Nanobody design against the SgrR N-terminal HTH domain-containing protein of Vibrio breoganii

The surface covered by the nanobody is built mostly from helices, with adjoining loops and a little strand, and it mixes aromatic and aliphatic side chains with polar and charged ones. It belongs to the transcriptional regulator SgrR N-terminal HTH domain-containing protein of Vibrio breoganii. All structures and effects on binding described here are computed predictions, not measurements.

Target sequence: MKPVKLVRFFARLEPYAVHEENAVLLDEVSELLYTTTCYARTLLSDMQKNGWLHWTPKTGRNQRSILKKLYSEADIRRQIAIDFISQKQFEEALEVLQDNQ

Starting nanobody (VHH, 121 residues): EVQLVESGGGTVQPGGSLRLSCEVSGTTFSIVIMGWDRQAPGKQRELVATIRHGDYTKYADSVKGRFAISRDKDKNTVYLEMNNLKPEDTAVYYCDVQRLNFATGKRYDSWGQGTQVTVSS

Backbone model:
Amino acid sequence: MKPVKLVRFFARLEPYAVHEENAVLLDEVSELLYTTTCYARTLLSDMQKNGWLHWTPKTGRNQRSILKKLYSEADIRRQIAIDFISQKQFEEALEVLQDNQ
Amino acid sequence: EVQLVESGGGTVQPGGSLRLSCEVSGTTFSIVIMGWDRQAPGKQRELVATIRHGDYTKYADSVKGRFAISRDKDKNTVYLEMNNLKPEDTAVYYCDVQRLNFATGKRYDSWGQGTQVTVSS
């Protein structure tokens, strides 16, 4: 998946990942992301692998997990662009910075 | 190339204090974990303390309550405040960092050259 697409998903979650007391169910995440719970889990795992958020999943049914952002959307876009520039991928860097969604 | 500059080591009396510093430069990638390891003569290298982005800290049991890790968010600098030092704290202390490329999710580990801490009567 292109990083800009993953950032769009992150942007939908960001308001709900500010405080530790804002625990969420995976079903709630899937609703916010307009996708299945299976794909929502994949998206959260990818965002965590990229260091954008910390997700503490709970085992068992109907267990709320802690979702905490580690960076703002704006900071994530800036760092992705910097990372693309460092690899001379200038078109990709511009795409991330100019994305309006 | 990542550069790690360690400082603050030295010799102190038992019960004394030292503050180690490590300044990290030369990386465009986000630094997500910073920390300190140590290696005493004839012993294996051991984890002393880590600090993650979001200021989550972790300590070895042997240093809890005596050592404090912190970071300067503006300078990519990590500190280790060492209090109530004991002869068993004598070791070479190594700064380490984990960096992350946000575009790819790839992680990179880097270590410093180490700084000697000696606690002797």
């Amino acid at each position: 998946m292109k990083p800009v697409k993953l950032v769009r998903f992150f942007a939908r979650l960001e308001p709900y990942a500010v405080h530790e007391e804002n625990a969420v169910l995976l079903d709630e995440v899937s609703e916010l992301l307009y996708t299945t719970t299976c794909y929502a889990r994949t998206l959260l795992s990818d965002m965590q692998k990229n260091g954008w958020l910390h997700w503490t999943p709970k085992t068992g049914r109907n267990q709320r997990s802690i979702l905490k952002k580690l960076y703002s959307e704006a900071d994530i876009r800036r760092q992705i662009a910097i990372d693309f520039i460092s690899q001379k991928q200038f078109e990709e860097a511009l795409e991330v910075l100019q994305d309006n969604q | 190339e990542v550069q790690l500059v360690e400082s603050g080591g030295g010799t102190v009396q038992p019960g004394g204090s030292l503050r180690l510093s490590c300044e990290v430069s030369g990386t465009t990638f986000s630094i997500v974990i910073m920390g300190w390891d140590r290696q005493a003569p004839g012993k294996q290298r051991e984890l002393v303390a880590t600090i993650r982005h979001g200021d989550y800290t972790k300590y070895a049991d042997s240093v809890k309550g005596r050592f404090a890790i912190s970071r300067d968010k503006d300078k990519n600098t990590v500190y280790l405040e060492m209090n109530n030092l004991k002869p068993e704290d004598t070791a070479v202390y190594y700064c380490d960092v984990q960096r992350l490329n946000f575009a790819t999710g790839k992680r990179y580990d880097s270590w410093g050259q180490g700084t000697q801490v000696t606690v002797s009567s």

Numbering runs sequentially along each chain and follows no antibody scheme. Every mutation is in the binder, and each step modifies the current lead, meaning the best design so far. The first lead is the starting nanobody, which the model cannot place reliably on the target.

Step 1 is Phe29Met/Ile31Val/Thr104Tyr, and the binder ends up with worse predicted binding. The mutations trim two hydrophobic side chains in CDR1 and add a ring to CDR3. Neither design has a dependable pose, so contacts cannot explain the difference. The starting design stays.

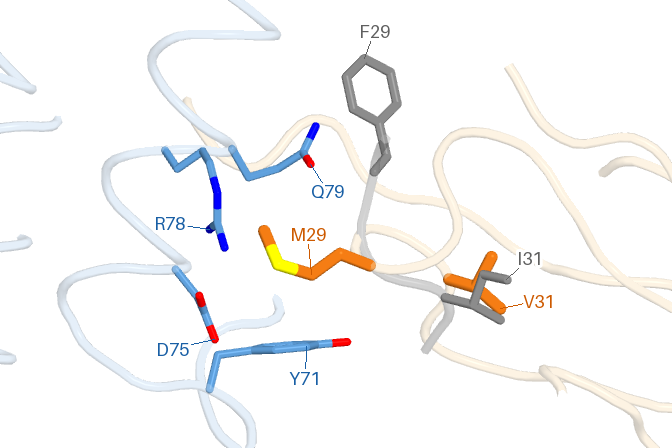
Phe29Met/Ile31Val near target Tyr71, Asp75, Arg78 and Gln79, with the old binder laid onto the new pose, old side chains in gray, new ones in orange and target residues in blue. Throughout, dashed lines are the polar contacts of just the one model drawn; the text goes by what most predictions agree on, which may be fewer bonds.

In step 2, predicted affinity after Arg52Tyr/His53Tyr/Gly105Leu stands far above that of the current lead, and a well-defined pose appears. In CDR2, Tyr52 lies against the target's Leu70 and Tyr53 against its Tyr71. In CDR3, Leu105 meets the target's Pro3, Leu6 and Trp52. Covering these nonpolar surfaces plausibly anchors both loops, although no one mutation can take the credit. All three are carried forward.

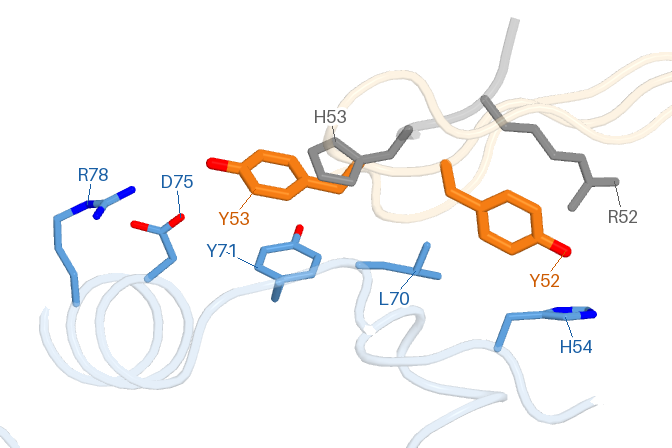
Arg52Tyr/His53Tyr with target His54, Leu70, Tyr71, Asp75 and Arg78.

In step 3, Arg107Glu yields a binder predicted to be looser. Arg107, in CDR3, touches the target's Lys49 despite their like charges and hydrogen bonds to its Asn50. Glu107 gives up that bond for a salt bridge with Lys49, and the binder's Gln98 gains a hydrogen bond to the Lys49 backbone. These apparent gains leave the result unexplained, though an exposed salt bridge is often worth little. Arg107 stays.

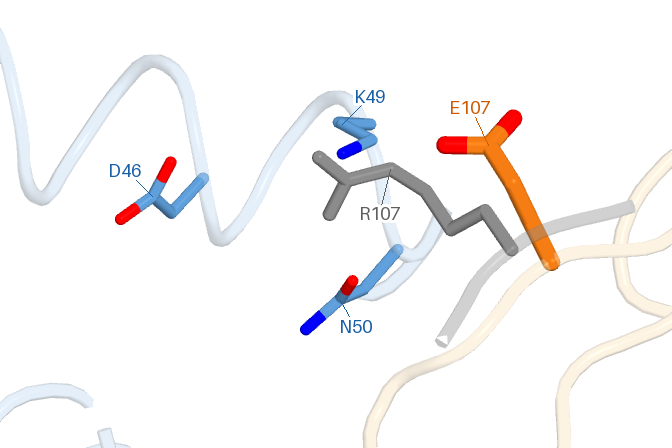
Arg107Glu with target Asp46, Lys49 and Asn50.

For the step 4 binder, carrying Tyr52Ser/Tyr53Asp/Phe102Leu, modelled association is strongly disfavored relative to the current lead. The reliable pose is lost. Besides both CDR2 tyrosines, this removes the CDR3 ring that nestles among the target's Trp52, Tyr71, Ile76, Gln79, Ile80 and Asp83. Losing so much aromatic surface is the likely cause, and the mutations are dropped.

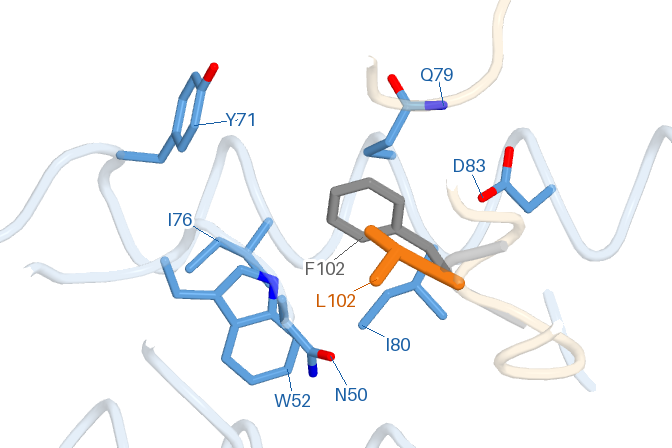
Phe102Leu with target Trp52, Tyr71, Ile76, Ile80 and their neighbors.

With Ile33Met/Tyr53Arg/Phe102Glu in step 5, the binder ends up binding much worse in the model. Glu102 keeps its backbone hydrogen bond to the target's Asp83 but loses Trp52, Tyr71 and Ile76, and an acid seems ill suited to a greasy site beside an aspartate. In CDR1, Met33 lacks the contact Ile33 makes with target Gly51. Arg53 finds the target's Asn50 backbone, but the binder's Val32, Tyr52 and Tyr56 each lose a contact. The lead is unchanged.

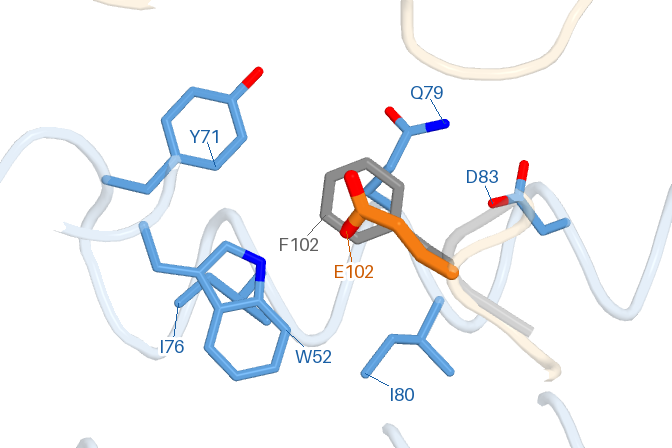
Phe102Glu with target Trp52, Tyr71, Ile76, Gln79, Ile80 and Asp83.

In step 6, computed affinity after Tyr53Asn/Phe102Asn/Arg107Lys stands below that of the current lead. Lys107 preserves the arginine's contacts. Asn53 leaves the target's Tyr71 to hydrogen bond with the Gly51 backbone, while Asn102 adds a hydrogen bond to target Asp83 but loses Trp52, Tyr71 and Ile76. The binder's Val32 and Ile33 also come away. The new polar bonds apparently do not replace the lost packing, and nothing is kept.

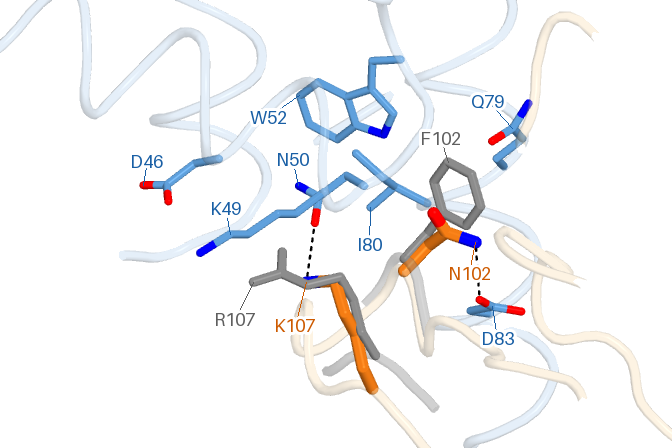
Phe102Asn/Arg107Lys with target Lys49, Asn50, Trp52, Ile80 and Asp83.

In step 7, Gln98Arg yields a binder predicted to be tighter. Gln98, in CDR3, only grazes the target's Lys49, whereas Arg98 hydrogen bonds to that residue's backbone. The longer side chain probably reaches the carbonyl more easily, and a carbonyl suits a positively charged donor even when it belongs to a lysine. This design becomes the current lead.

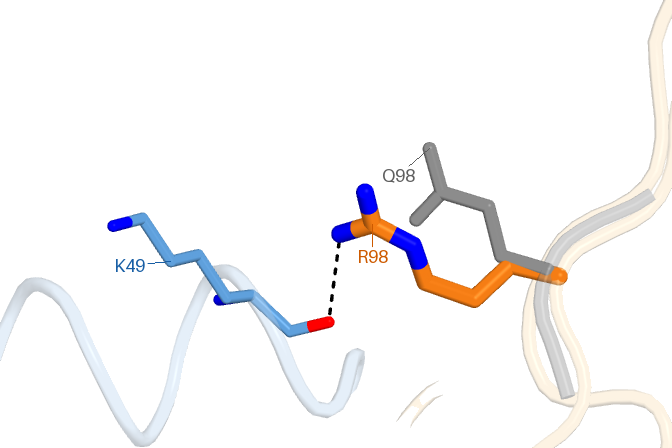
Gln98Arg with target Lys49.

For the step 8 binder, carrying Val32Ile/Tyr53Arg/Leu100Thr, predicted association is heavily disfavored. Arg53 gains a salt bridge to the target's Asp75 and a hydrogen bond to its Leu70 backbone. However, Ile32 loses the valine's contact with target Tyr71, and Thr100 hardly reaches the surface where Leu100, in CDR3, rests on target Asn50 and Trp52. The lost packing may outweigh the polar gains. The lead stands.

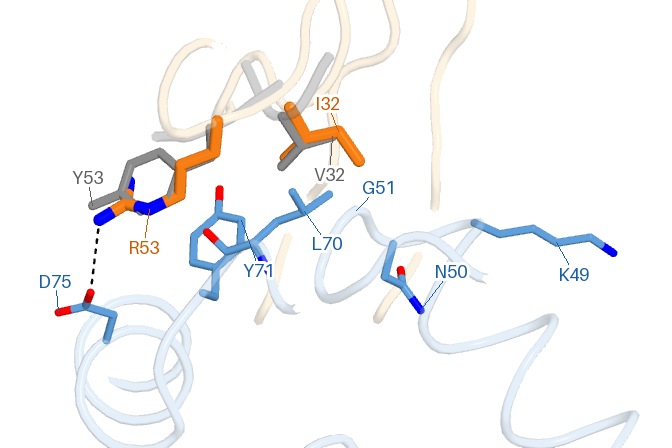
Val32Ile/Tyr53Arg with target Asn50, Gly51, Leu70, Tyr71 and Asp75.

As for Leu100Tyr in step 9, the binder ends up with much worse predicted binding. Tyr100 hydrogen bonds to the target's Lys49 backbone and still touches Asn50, but leaves Trp52. CDR1 rearranges too: Thr28 and Ser30 make new contacts, while Val32 loses target Asn50 and Ile33 loses target Gly51. The ring seems to fit this spot poorly and disturb the neighboring loop. Leu100 stays.

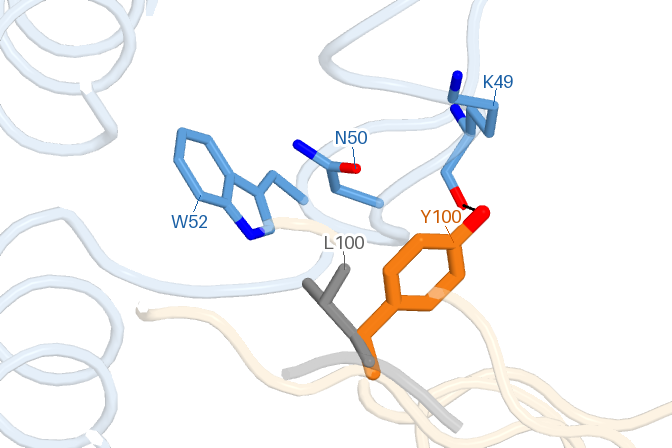
Leu100Tyr with target Lys49, Asn50 and Trp52.

In step 10, modelled affinity after Lys58Phe/Phe102Tyr/Ala103Leu stands far below that of the current lead. Lys58, in CDR2, just brushes the target's His54, and Phe58 finds no stable partner. Tyr102 gains a hydrogen bond to target Trp52 but loses Tyr71. Leu103, like the alanine, touches target Asp83 and Phe84, yet the binder's Asn101 loses its hydrogen bond to target Gln87. Crowding in CDR3 is a plausible cause, and the set is discarded.

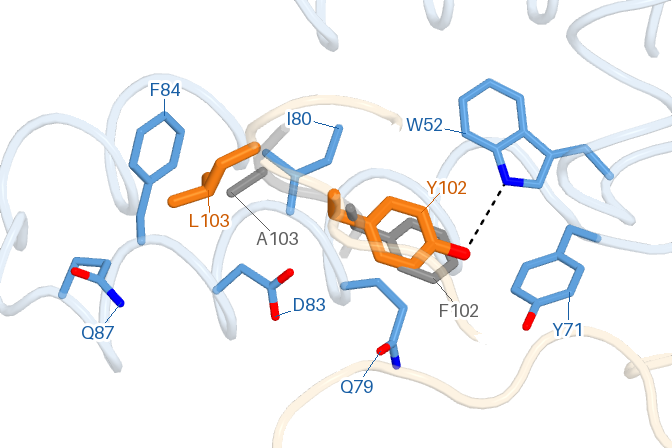
Phe102Tyr/Ala103Leu with target Trp52, Tyr71, Asp83, Phe84 and Gln87.

In step 11, Ile33His/Tyr53Ile/Arg107Asn yields a binder expected to be much looser. Ile53 still meets the target's Tyr71, and Asn107 keeps the contacts with its Lys49 and Asn50. The visible losses are in CDR1, where His33 leaves target Gly51 and Val32 leaves target Tyr71. They may matter, but the mutations cannot be separated, and none is kept.

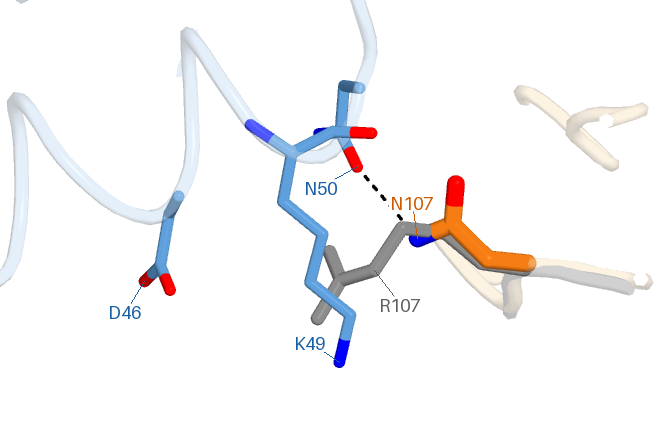
Arg107Asn with target Asp46, Lys49 and Asn50.

For the step 12 binder, carrying Lys58Glu/Arg98Leu/Leu105Gly, computed association is disfavored relative to the current lead. Glu58 gains a hydrogen bond to the target's His54. Leu98, however, has no side-chain donor for the target's Lys49 backbone, and Gly105 uncovers its Leu6 and Trp52, keeping only a faint touch on Pro3. These losses probably outweigh the gain, and the lead is retained.

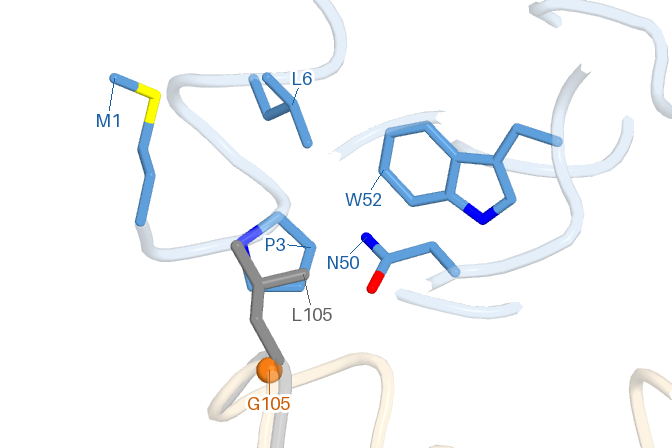
Leu105Gly with target Pro3, Leu6, Trp52 and their neighbors.

As for Tyr56Phe in step 13, the binder is predicted to bind about as well as before. Either ring in this CDR2 position lies against the target's His54, Lys68 and Leu70, which suggests that the hydroxyl adds little. Tyr56 stays.

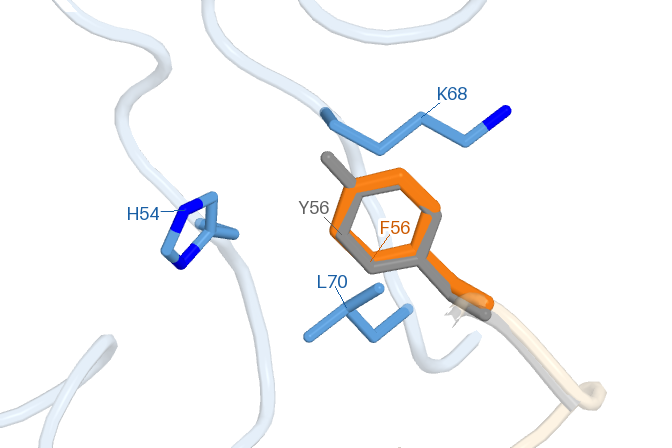
Tyr56Phe with target His54, Lys68 and Leu70.

In step 14, predicted affinity after Phe29Ser stands roughly level with that of the current lead. Phe29 only skims the target's Asp83, and Ser29 makes no lasting contact, so this CDR1 position appears peripheral. Phe29 is retained.

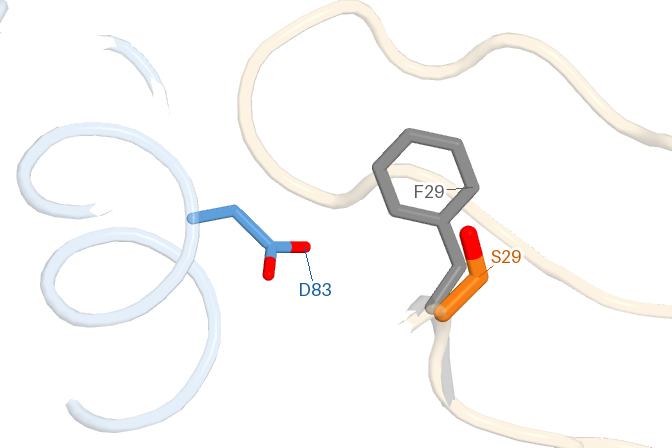
Phe29Ser with target Asp83.

In step 15, Tyr52Asn yields a far looser binder in the model. Asn52 still touches the target's Leu70, and the binder's Tyr56 gains a hydrogen bond to target Glu20. But CDR1 loosens, as Ser30, Val32 and Ile33 lose target Gln79, Tyr71 and Gly51, respectively. The tyrosine ring may therefore help seat both loops, and it stays.

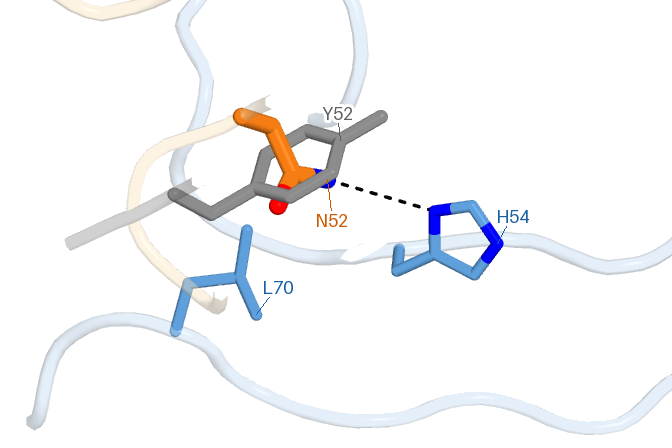
Tyr52Asn with target His54 and Leu70.

For the step 16 binder, carrying Ala103Lys, predicted association is strongly disfavored. The model no longer settles on a pose. Ala103 sits against the target's Asp83 and Phe84, and although lysine might be expected to pair with the aspartate, there is probably too little room for it. The alanine is kept.

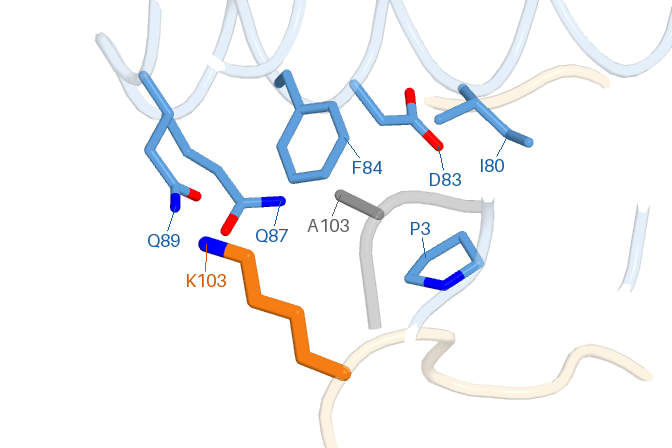
Ala103Lys near target Asp83, Phe84 and Gln87, with the variant laid onto the earlier design's pose.

With Arg107Leu in step 17, the binder ends up with about the same modelled binding. Leu107 still leans on the target's Lys49, shedding both the like-charge pairing and the hydrogen bond to target Asn50. Those effects may cancel, or both may be minor. Arg107 remains.

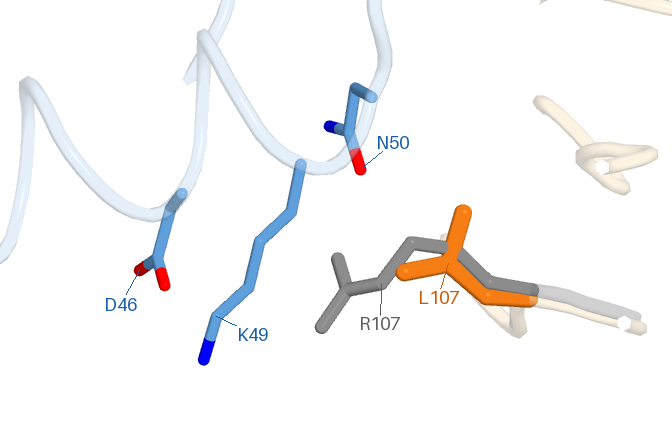
Arg107Leu with target Asp46, Lys49 and Asn50.

In step 18, computed affinity after Ala103His stands below that of the current lead. His103 keeps the target's Asp83 and Phe84 and extends to its Gln87, but the binder's Asn101 loses its hydrogen bond to that glutamine. The same bond is lost in the Leu103 design, suggesting that bulk here displaces a neighbor. Ala103 stays.

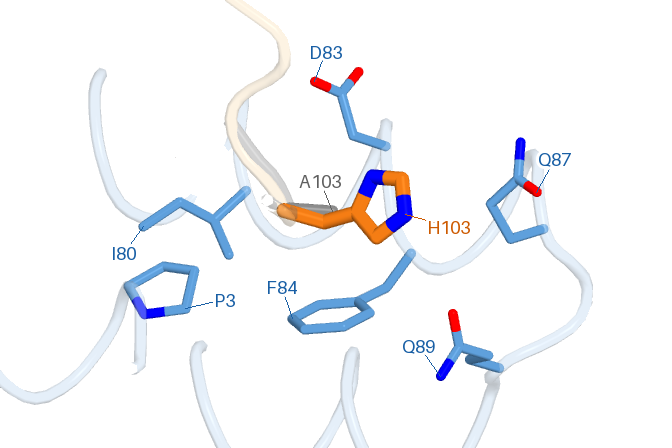
Ala103His with target Asp83, Phe84 and Gln87.

In step 19, Tyr53Phe/Leu100Ile/Leu105Arg yields a binder predicted to be much looser, with no trustworthy pose. The first two mutations are chemically modest, while the third puts a charge where leucine covers the target's Pro3, Leu6 and Trp52. That makes Arg105 a reasonable suspect, though it is not tested alone. The set is dropped.

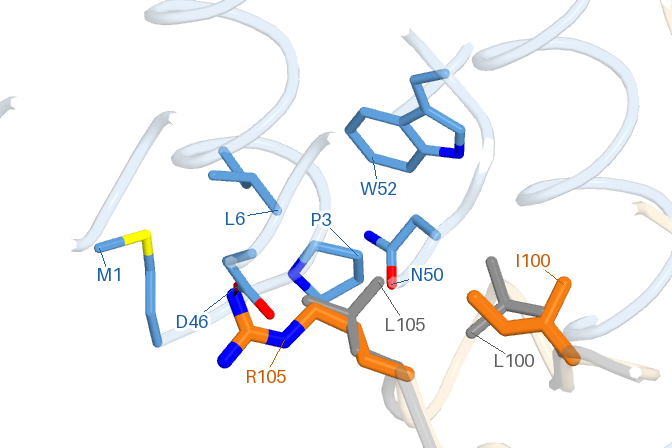
Leu100Ile/Leu105Arg with target Pro3, Leu6, Asn50 and Trp52.

The best design overall is that of step 7, carrying Arg52Tyr/His53Tyr/Gln98Arg/Gly105Leu. It has a confidently modelled interface and is predicted to bind far better than the start.

Final sequence: EVQLVESGGGTVQPGGSLRLSCEVSGTTFSIVIMGWDRQAPGKQRELVATIYYGDYTKYADSVKGRFAISRDKDKNTVYLEMNNLKPEDTAVYYCDVRRLNFATLKRYDSWGQGTQVTVSS

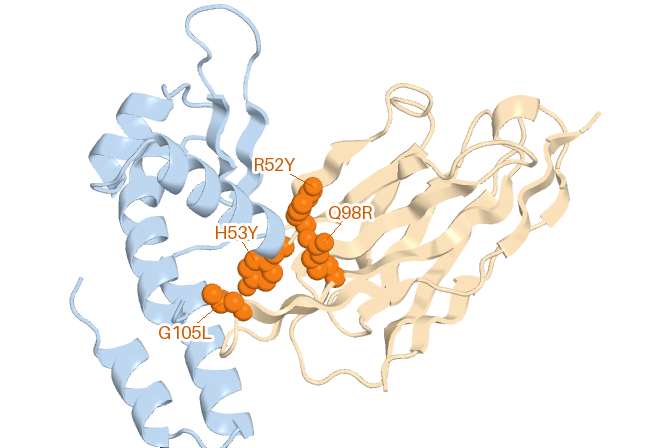
The whole final complex, with the target in pale blue, the binder in pale orange and the side chains that differ from the start as orange spheres.

The predictions favor a binder that covers this target's nonpolar surface with closely fitting side chains. In CDR3, that means Phe102 among the target's Trp52, Tyr71, Ile76 and Ile80, Leu100 against its Asn50 and Trp52, and Leu105 over its Pro3, Leu6 and Trp52. In CDR2, it means Tyr52 on target Leu70, Tyr53 on target Tyr71 and a ring at position 56, with Val32 and Ile33 of CDR1 seated alongside. The evidence for positions 32, 33, 53, 102 and 105 comes only from combined mutations. The favored polar contacts are Arg98 to the target's Lys49 backbone, Ser30 to its Gln79, Asn101 to its Gln87 and the Phe102 backbone to its Asp83.

Binder position 103 is best kept small, while position 29 tolerates serine and position 107 leucine. The predictions argue against glutamate at 107, tyrosine at 100, a small polar residue at 52, and generally against trading nonpolar packing for an extra hydrogen bond or salt bridge.